Redesigning a minibinder for a bacterial DUF1844 protein

The target is a bacterial DUF1844 domain-containing protein.

Target sequence: MSDETLPQIDFATFILSLSHSVLMHLGEAPDPETNRVEANLSLAKQNIDILGLLEEKTKGNLTGDEERLLAQVLFDLRMRYVERSKGAAK

Starting binder sequence: QSSKSVEEIMVDEVKTPSFQKKNPEALREVRRAIRKILAGDDSDEVDDLLSYILSNPVLKPIFFFEVLVAAREGGEEAAERIRRRVARRR

This is the structural model for those sequences.
């Protein structure tokens, strides 16, 4: 079979890839293709909401490690979003 | 809830034995690209390798995670060199 390139841990990598996109949109990581830092809080919120949707839709279907990872990621990103929203309003 | 940041979670994930066992070829290719970049290799071979990595949905996020590892181990200057090389590839 030609599917050896898709290991079963793809969920963790997928979640962390989305999390990286949130960091970029929060202005906390550079875009690796342009090497620029550019915040867009609307896009950060949208990607956080996508992660929240994934948590809801995967309920009961994640390993313990996957569940903890997704919860940790959402907690951190939501906290950062709130802090960035306070800074932007000033 | 853990006090780990998303960046810490990403770095820790790529270093786990489980992740490395499931992604040995991907890690080898990504680490080879990073090693060549940090050695100053500006060849077409590196451009081709980067294009392959960045077009692959499994390799691309692993590459970005390994750039974070480079920042933690070699300082932000190392990560910036990698990002500049990616931005300037032909």
């Amino acid at each position: 079979m030609s599917d050896e390139t898709l290991p079963q841990i793809d969920f963790a990598t997928f979640i962390l890839s989305l999390s990286h996109s949130v960091l970029m949109h929060l202005g906390e990581a550079p875009d690796p293709e342009t090497n620029r830092v550019e915040a867009n809080l609307s896009l950060a919120k949208q990607n956080i909401d996508i992660l929240g949707l994934l948590e809801e839709k995967t309920k009961g279907n994640l390993t313990g490690d996957e569940e903890r990872l997704l919860a940790q990621v959402l907690f951190d990103l939501r906290m950062r979003y709130v802090e960035r929203s306070k800074g932007a309003a000033k | 809830q853990s006090s780990k940041s998303v960046e810490e979670i990403m770095v820790d994930e790529v270093k786990t034995p489980s992740f490395q066992k499931k992604n040995p070829e991907a890690l080898r290719e990504v680490r080879r690209a990073i090693r060549k970049i940090l050695a100053g290799d500006d060849s077409d071979e590196v451009d081709d390798l980067l294009s392959y990595i960045l077009s692959n949905p499994v390799l691309k996020p692993i590459f970005f995670f390994e750039v974070l590892v480079a920042a933690r181990e070699g300082g932000e200057e190392a990560a910036e060199r990698i990002r500049r090389r990616v931005a300037r590839r032909r």

Every structure and effect on binding here is a prediction model's presumably reasonable guess, and none has been measured.

Round 1. What does V6R+N23D do to the starting design? V6, in the binder's first helix, rests against target V73, D76 and L77, while the binder's loop residue N23 grazes target P7.

Prediction: A large loss, with no reliable placement of the binder. Arginine probably fits badly among valine's mostly nonpolar neighbours, though N23D may contribute. The starting sequence remains the working design.

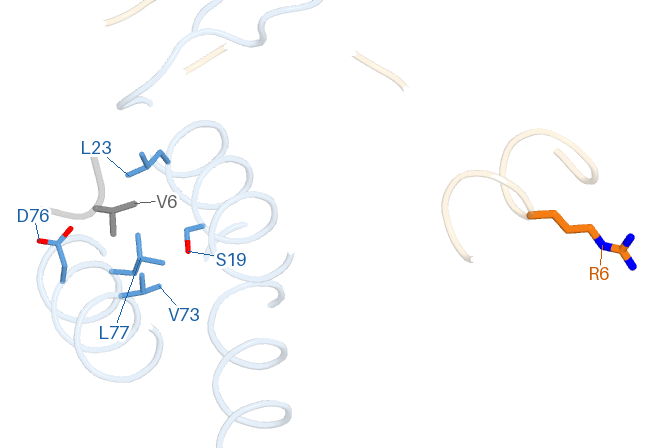
V6R overlaid on the earlier pose near target S19, L23, V73, D76 and L77, with the old side chain gray, the new one orange and target residues blue. Throughout, dashed lines are the polar contacts of just the one model drawn; the description keeps to bonds found in a majority of the models.

Round 2. How does K22R+F64I fare? Binder K22, in helix 2, has no consistent partner, and F64, in helix 5, lies against target H20 and P32.

Prediction: The pair is predicted to improve binding greatly and enters the working design. R22 forms a salt bridge with target D10, I64 keeps phenylalanine's partners, and binder L54 now meets target E33. The new charge pair or a better fit of the smaller isoleucine could be responsible.

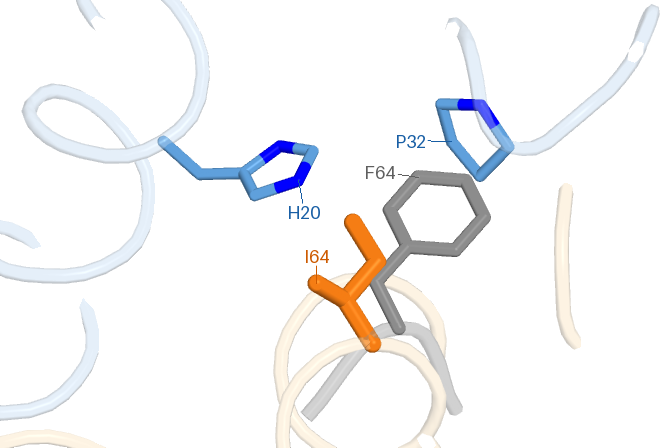
F64I beside target H20 and P32.

Round 3. What comes of M10L+I82V? Binder M10 reaches from helix 1 to target L16, S19 and H20, whereas I82, in helix 6, makes no lasting contact.

Prediction: The variant ranks far lower and is dropped. L10 reaches only target L16, V82 stays uninvolved, and binder I9 loses target L16 and L69. Methionine's long, flexible chain seems to span a surface that branched leucine cannot.

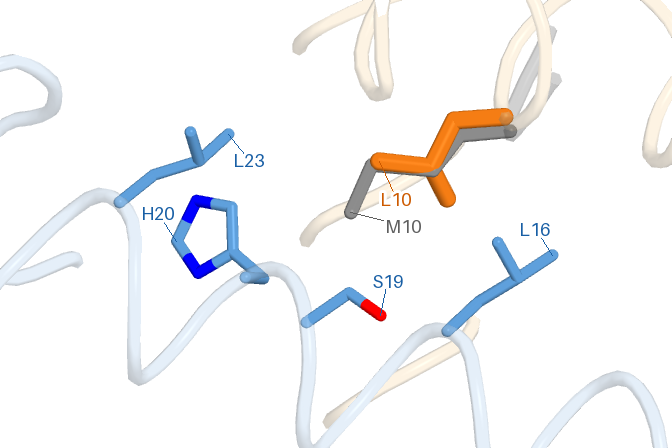
M10L with target L16, S19, H20 and L23.

Round 4. What about Y52R+I64Y? Binder Y52, in helix 4, touches target M1, and I64 sits against target H20 and P32.

Prediction: The modelled interface deteriorates sharply, so neither substitution is kept. Y64 retains both partners, but R52 lets go of target M1 and binder L54 parts from target E33. The lost tyrosine packing, the return of a bulky ring at 64, or both may be to blame.

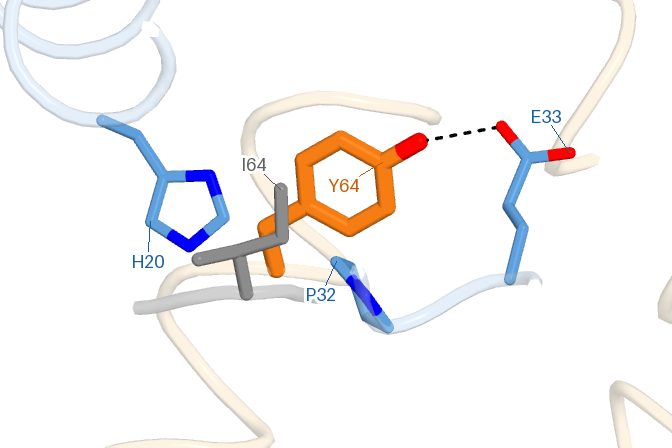
I64Y near target H20, P32 and E33.

Round 5. How does helix 5 respond to K60H+F65A? Binder K60 forms a salt bridge with target E33, and F65 covers target T13 and L16.

Prediction: This is a large predicted loss, and the working design stands. H60 touches target P32 instead of making the bridge, and A65 has no stable contact. Histidine is usually uncharged and alanine is tiny, so the pair probably sacrifices both electrostatic attraction and nonpolar burial.

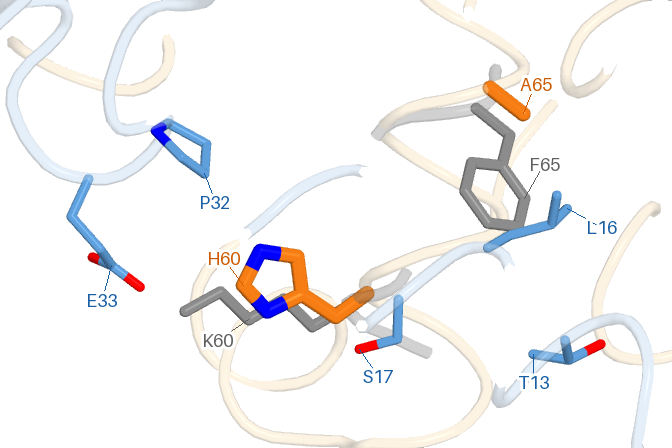
K60H+F65A with target T13, L16, S17, P32 and E33.

Round 6. What happens with A26M+Y52M? Binder A26, in helix 3, meets target P7, and Y52 leans on target M1.

Prediction: The design ranks much lower and is set aside. M26 still meets target P7, but M52 loses target M1. As in round 4, a loss accompanies removal of Y52, hinting that its broad ring is useful, though neither round isolates it.

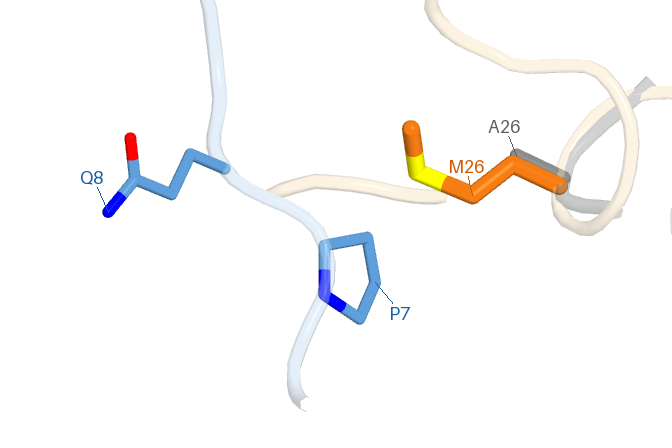
A26M beside target P7 and Q8.

Round 7. Where does R22V+F65Q lead? Binder R22 pairs with target D10, while F65 lies over target T13 and L16.

Prediction: It is predicted to impair binding severely and is discarded. The model finds no trustworthy arrangement, so there are no new contacts to read. Plausibly both substitutions hurt, since valine cannot form a salt bridge and glutamine is a polar substitute for a nonpolar ring.

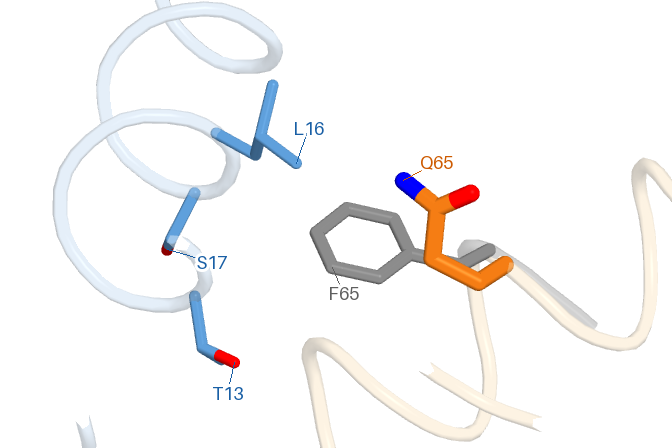
F65Q overlaid on the earlier pose, with target T13, L16 and S17.

Round 8. What is the effect of S5R+E7F? The binder's loop residue S5 skims target D76 and R80. E7, in helix 1, touches target L23 and pairs with R80, close to the like charge of D76.

Prediction: A large loss rules the pair out. R5 remains peripheral, while F7 meets target L23, A29 and R80 without a salt bridge. Binder I9 loses target L16 and L69, so the bulky ring may shift helix 1; the added positive charge near target R80 could also hurt.

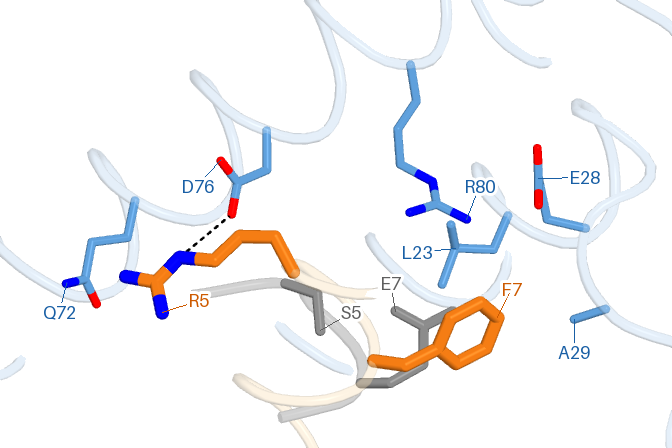
S5R+E7F among target L23, E28, A29, Q72, D76 and R80.

Round 9. How does E13Y+N23Y compare? Binder E13, in helix 1, touches target A12 and L16 and lies near the similarly negative D10. Binder N23 only brushes target Q8 and D10.

Prediction: The modelled interface improves, and both substitutions join the working design. Each tyrosine hydrogen bonds to target D10 and T13. Y13 also lies against target A12, T13 and L16, and Y23 against target P7 and D10. The likely benefit is trading charge repulsion for hydrogen bonds and ring packing, though the credit cannot be divided.

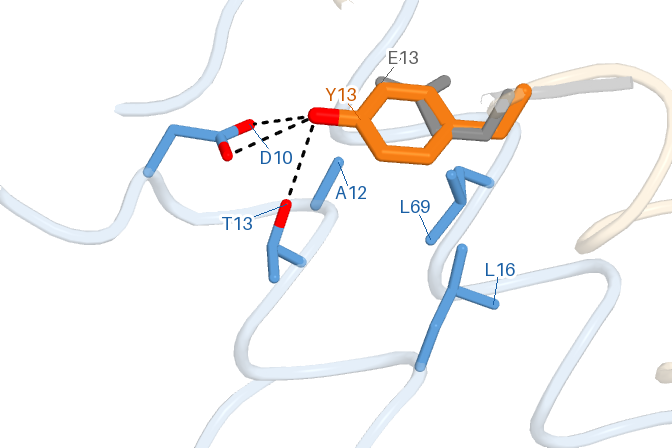
E13Y with target D10, A12, T13, L16 and L69.

Round 10. What follows from K4N+K60I? The binder's loop residue K4 hardly reaches target D76, and K60 pairs with target E33.

Prediction: The variant ranks far lower and is not kept. N4 is as marginal as the lysine was, while I60 has no regular partner. The missing salt bridge is the likeliest cause, consistent with round 5.

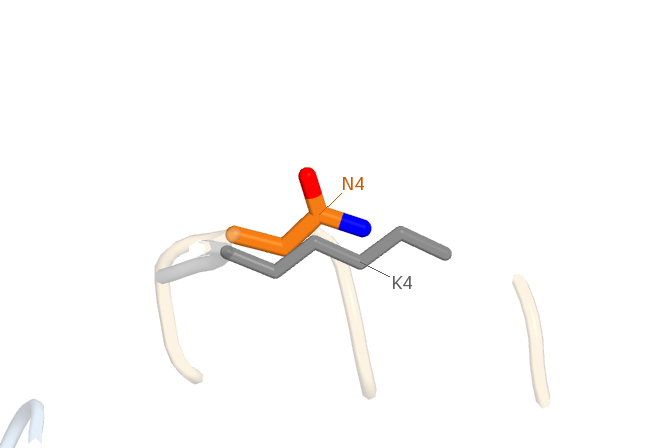
K4N, with no target residue near enough to draw.

Round 11. What does E25T+F65H bring? Binder E25, in helix 3, grazes target T5, and F65 contacts target T13 and L16.

Prediction: The predicted loss is large, leaving the working design unchanged. T25 has no persistent contact, and H65 holds only target L16. A smaller, more polar ring appears to be a poor replacement for phenylalanine.

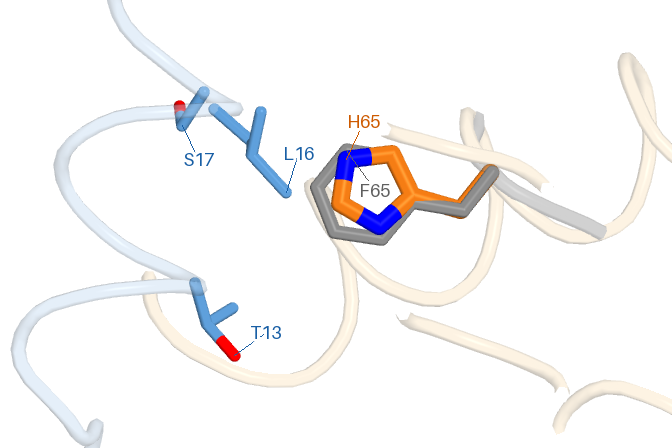
F65H against target T13, L16 and S17.

Round 12. How does Y13V+R89G turn out? Binder Y13 hydrogen bonds to target D10 and T13 and covers A12 and L16. R89, in the binder's tail, pairs with target E33.

Prediction: The modelled interface deteriorates greatly, and the pair is rejected. V13 touches only target L16. G89 disengages, but binder R90 takes over its salt bridge, which points to the missing tyrosine as the probable cause.

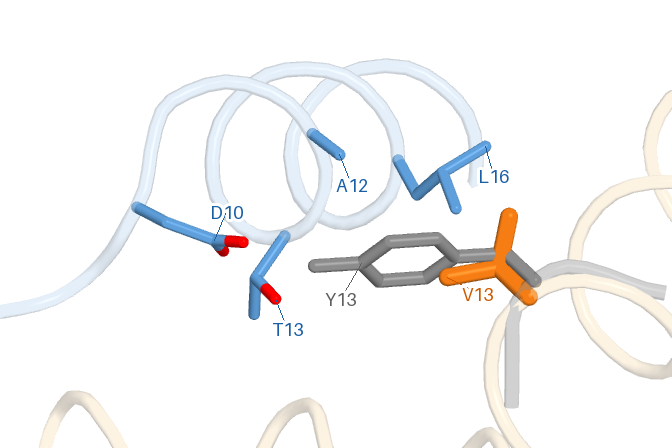
Y13V near target D10, A12, T13 and L16.

Round 13. What if helix 1 carries V6M+I9H? Binder V6 nestles among target L23, V73, D76 and L77, with a backbone hydrogen bond to D76. Binder I9 contacts target L69, Q72 and V73.

Prediction: This ranks lower and is left behind. M6 adds target S19 but loses the backbone bond, and H9 gains a hydrogen bond to target Q72 but loses V73. Compact, nonpolar side chains may seat the helix better here.

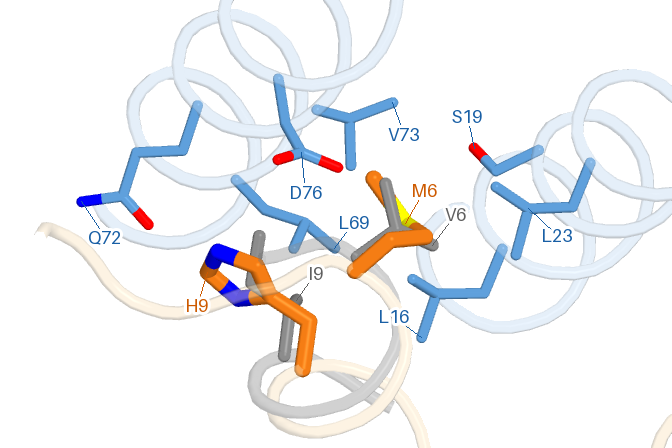
V6M+I9H among target L16, S19, L23, L69, Q72, V73 and D76.

Round 14. And E7I+I9L? Binder E7 touches target L23 and bridges to R80 near D76, while I9 meets target L69, Q72 and V73.

Prediction: Predicted binding is about the same, so the working design stays. L9 keeps isoleucine's partners and I7 keeps target L23. Losing the salt bridge may be offset by relieving the repulsion from target D76, suggesting that the bridge alone does not explain round 8.

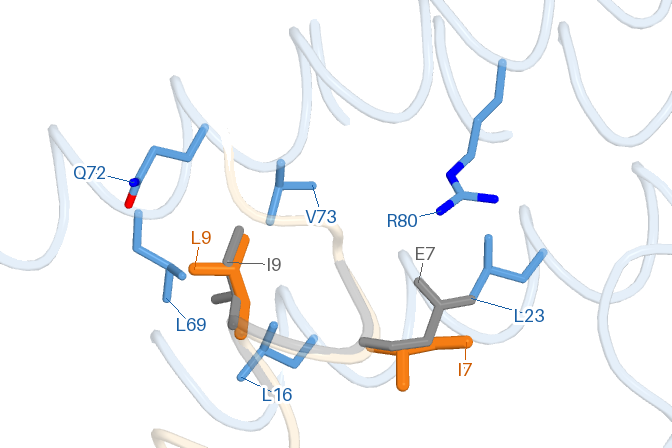
E7I+I9L with target L16, L23, L69, Q72, V73 and R80.

Round 15. What does the combination Y13V+I64Y do? Binder Y13 engages target D10, A12, T13 and L16, and I64 rests on target H20 and P32.

Prediction: It is predicted to impair binding greatly and is not adopted. No dependable model of the complex emerges, so contacts offer no explanation. Each substitution has appeared in an earlier large loss, and either could contribute.

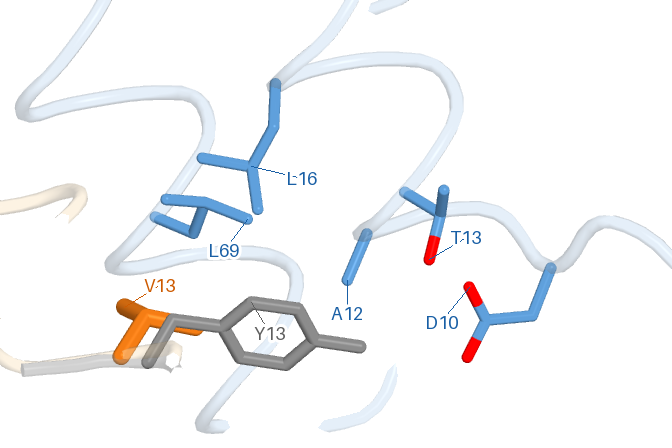
Y13V with target D10, A12, T13, L16 and L69.

Round 16. How does P61Y+I64T play out in helix 5? Binder P61 sits on target T13 and S17, and I64 on target H20 and P32.

Prediction: The result is a predicted loss, and neither is retained. Y61 contacts target I9 and S17, leaving T13, while T64 loses target P32. Threonine may offer too little nonpolar surface, or tyrosine may be too large for proline's place.

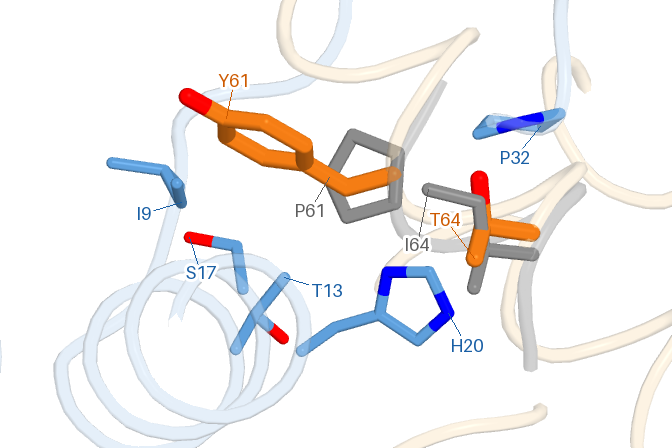
P61Y+I64T beside target I9, T13, S17, H20 and P32.

Round 17. What results from Y13R+R22T? Both binder residues engage target D10, Y13 by a hydrogen bond and R22 by a salt bridge. Y13 also contacts target A12, T13 and L16.

Prediction: The variant ranks about level with the working design, which is retained. R13 now bridges to target D10 and touches A12, while T22 just brushes target P7. Supplying the positive charge from position 13 seems to compensate for the lost contacts.

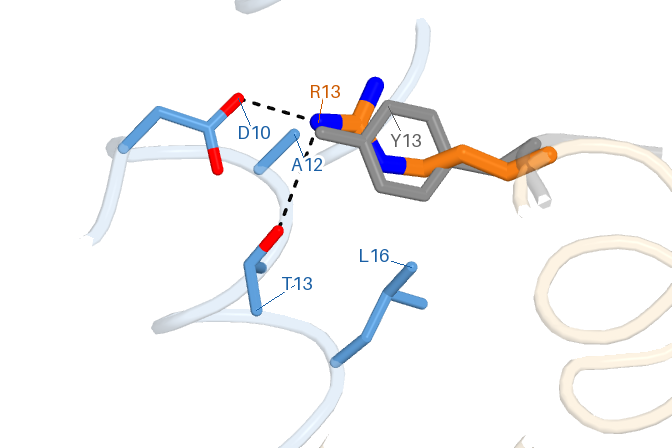
Y13R near target D10, A12, T13 and L16.

Round 18. Where does E25F+P61A land? Binder E25 lightly touches target T5, and P61 lies against target T13 and S17.

Prediction: There is little predicted change, and the pair is not carried forward. F25 settles against target E4 and L6, while A61 scarcely reaches proline's partners. Packing gained at one site may balance packing lost at the other, or neither may matter much.

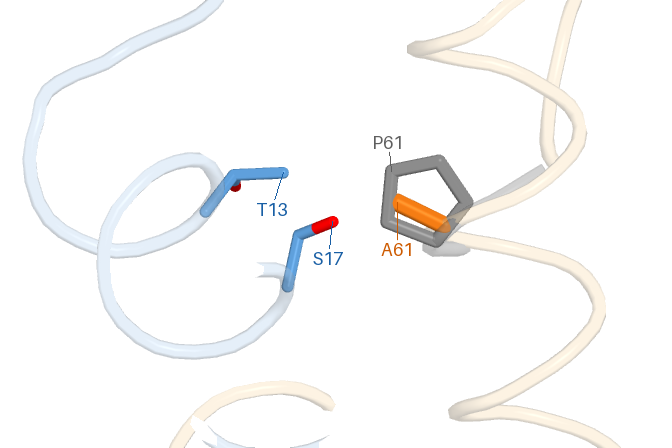
P61A beside target T13 and S17.

Round 19. What does V58Q+F65Y do? In helix 5, binder V58 contacts target P7 and I9, and F65 contacts target T13 and L16.

Prediction: The pair ranks far lower and is dropped. Q58 trades target I9 for L6. Y65 keeps target L16 and adds hydrogen bonds to S17 and the T13 backbone. Those bonds may not repay the cost of pulling polar groups out of water, and the lost valine packing may matter too.

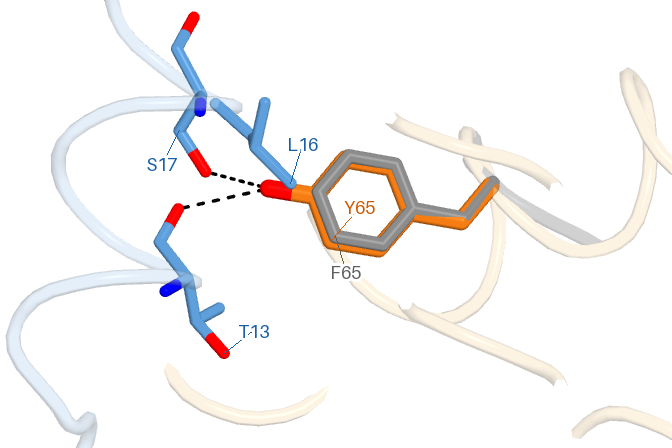
F65Y with target T13, L16 and S17.

The best design overall is the one from round 9, carrying E13Y+K22R+N23Y+F64I. It ranks far higher than the start, and its interface is predicted with confidence.

Final sequence: QSSKSVEEIMVDYVKTPSFQKRYPEALREVRRAIRKILAGDDSDEVDDLLSYILSNPVLKPIFIFEVLVAAREGGEEAAERIRRRVARRR

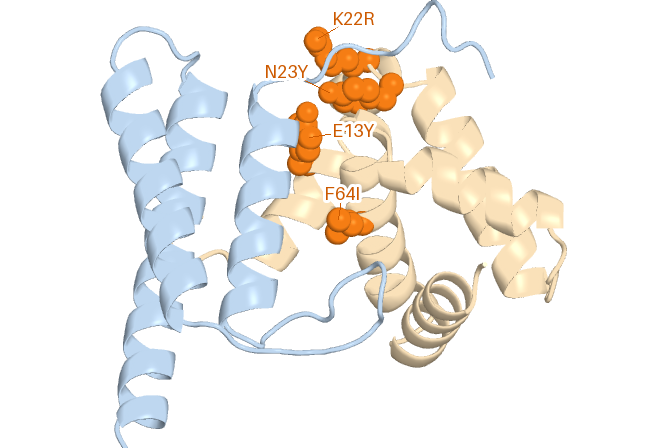
The final complex, with the target pale blue, the binder pale orange and side chains that differ from the start as orange spheres.

So what does this target want from a binder? Because substitutions come in pairs, single-position lessons are inferences. Around target D10 and T13, the predictions favor hydrogen bond donors and a positive charge: binder Y13 and Y23 with R22, or about equally R13 with T22. They disfavor valine at 13, and probably an acidic residue there.

Along the target's helices, they favor nonpolar side chains of the right shape. In the binder, that means compact valine at 6, isoleucine or leucine at 9, long methionine at 10, isoleucine at 64 and phenylalanine at 65. Toward the edges, they favor keeping binder K60 paired with target E33 and binder Y52 against target M1.

Binder positions 7, 25 and 61 tolerate some substitutions. What the predictions advise against is charge at 6, polar groups or bulky rings at 64, and anything smaller or more polar at 65, even when it brings new hydrogen bonds.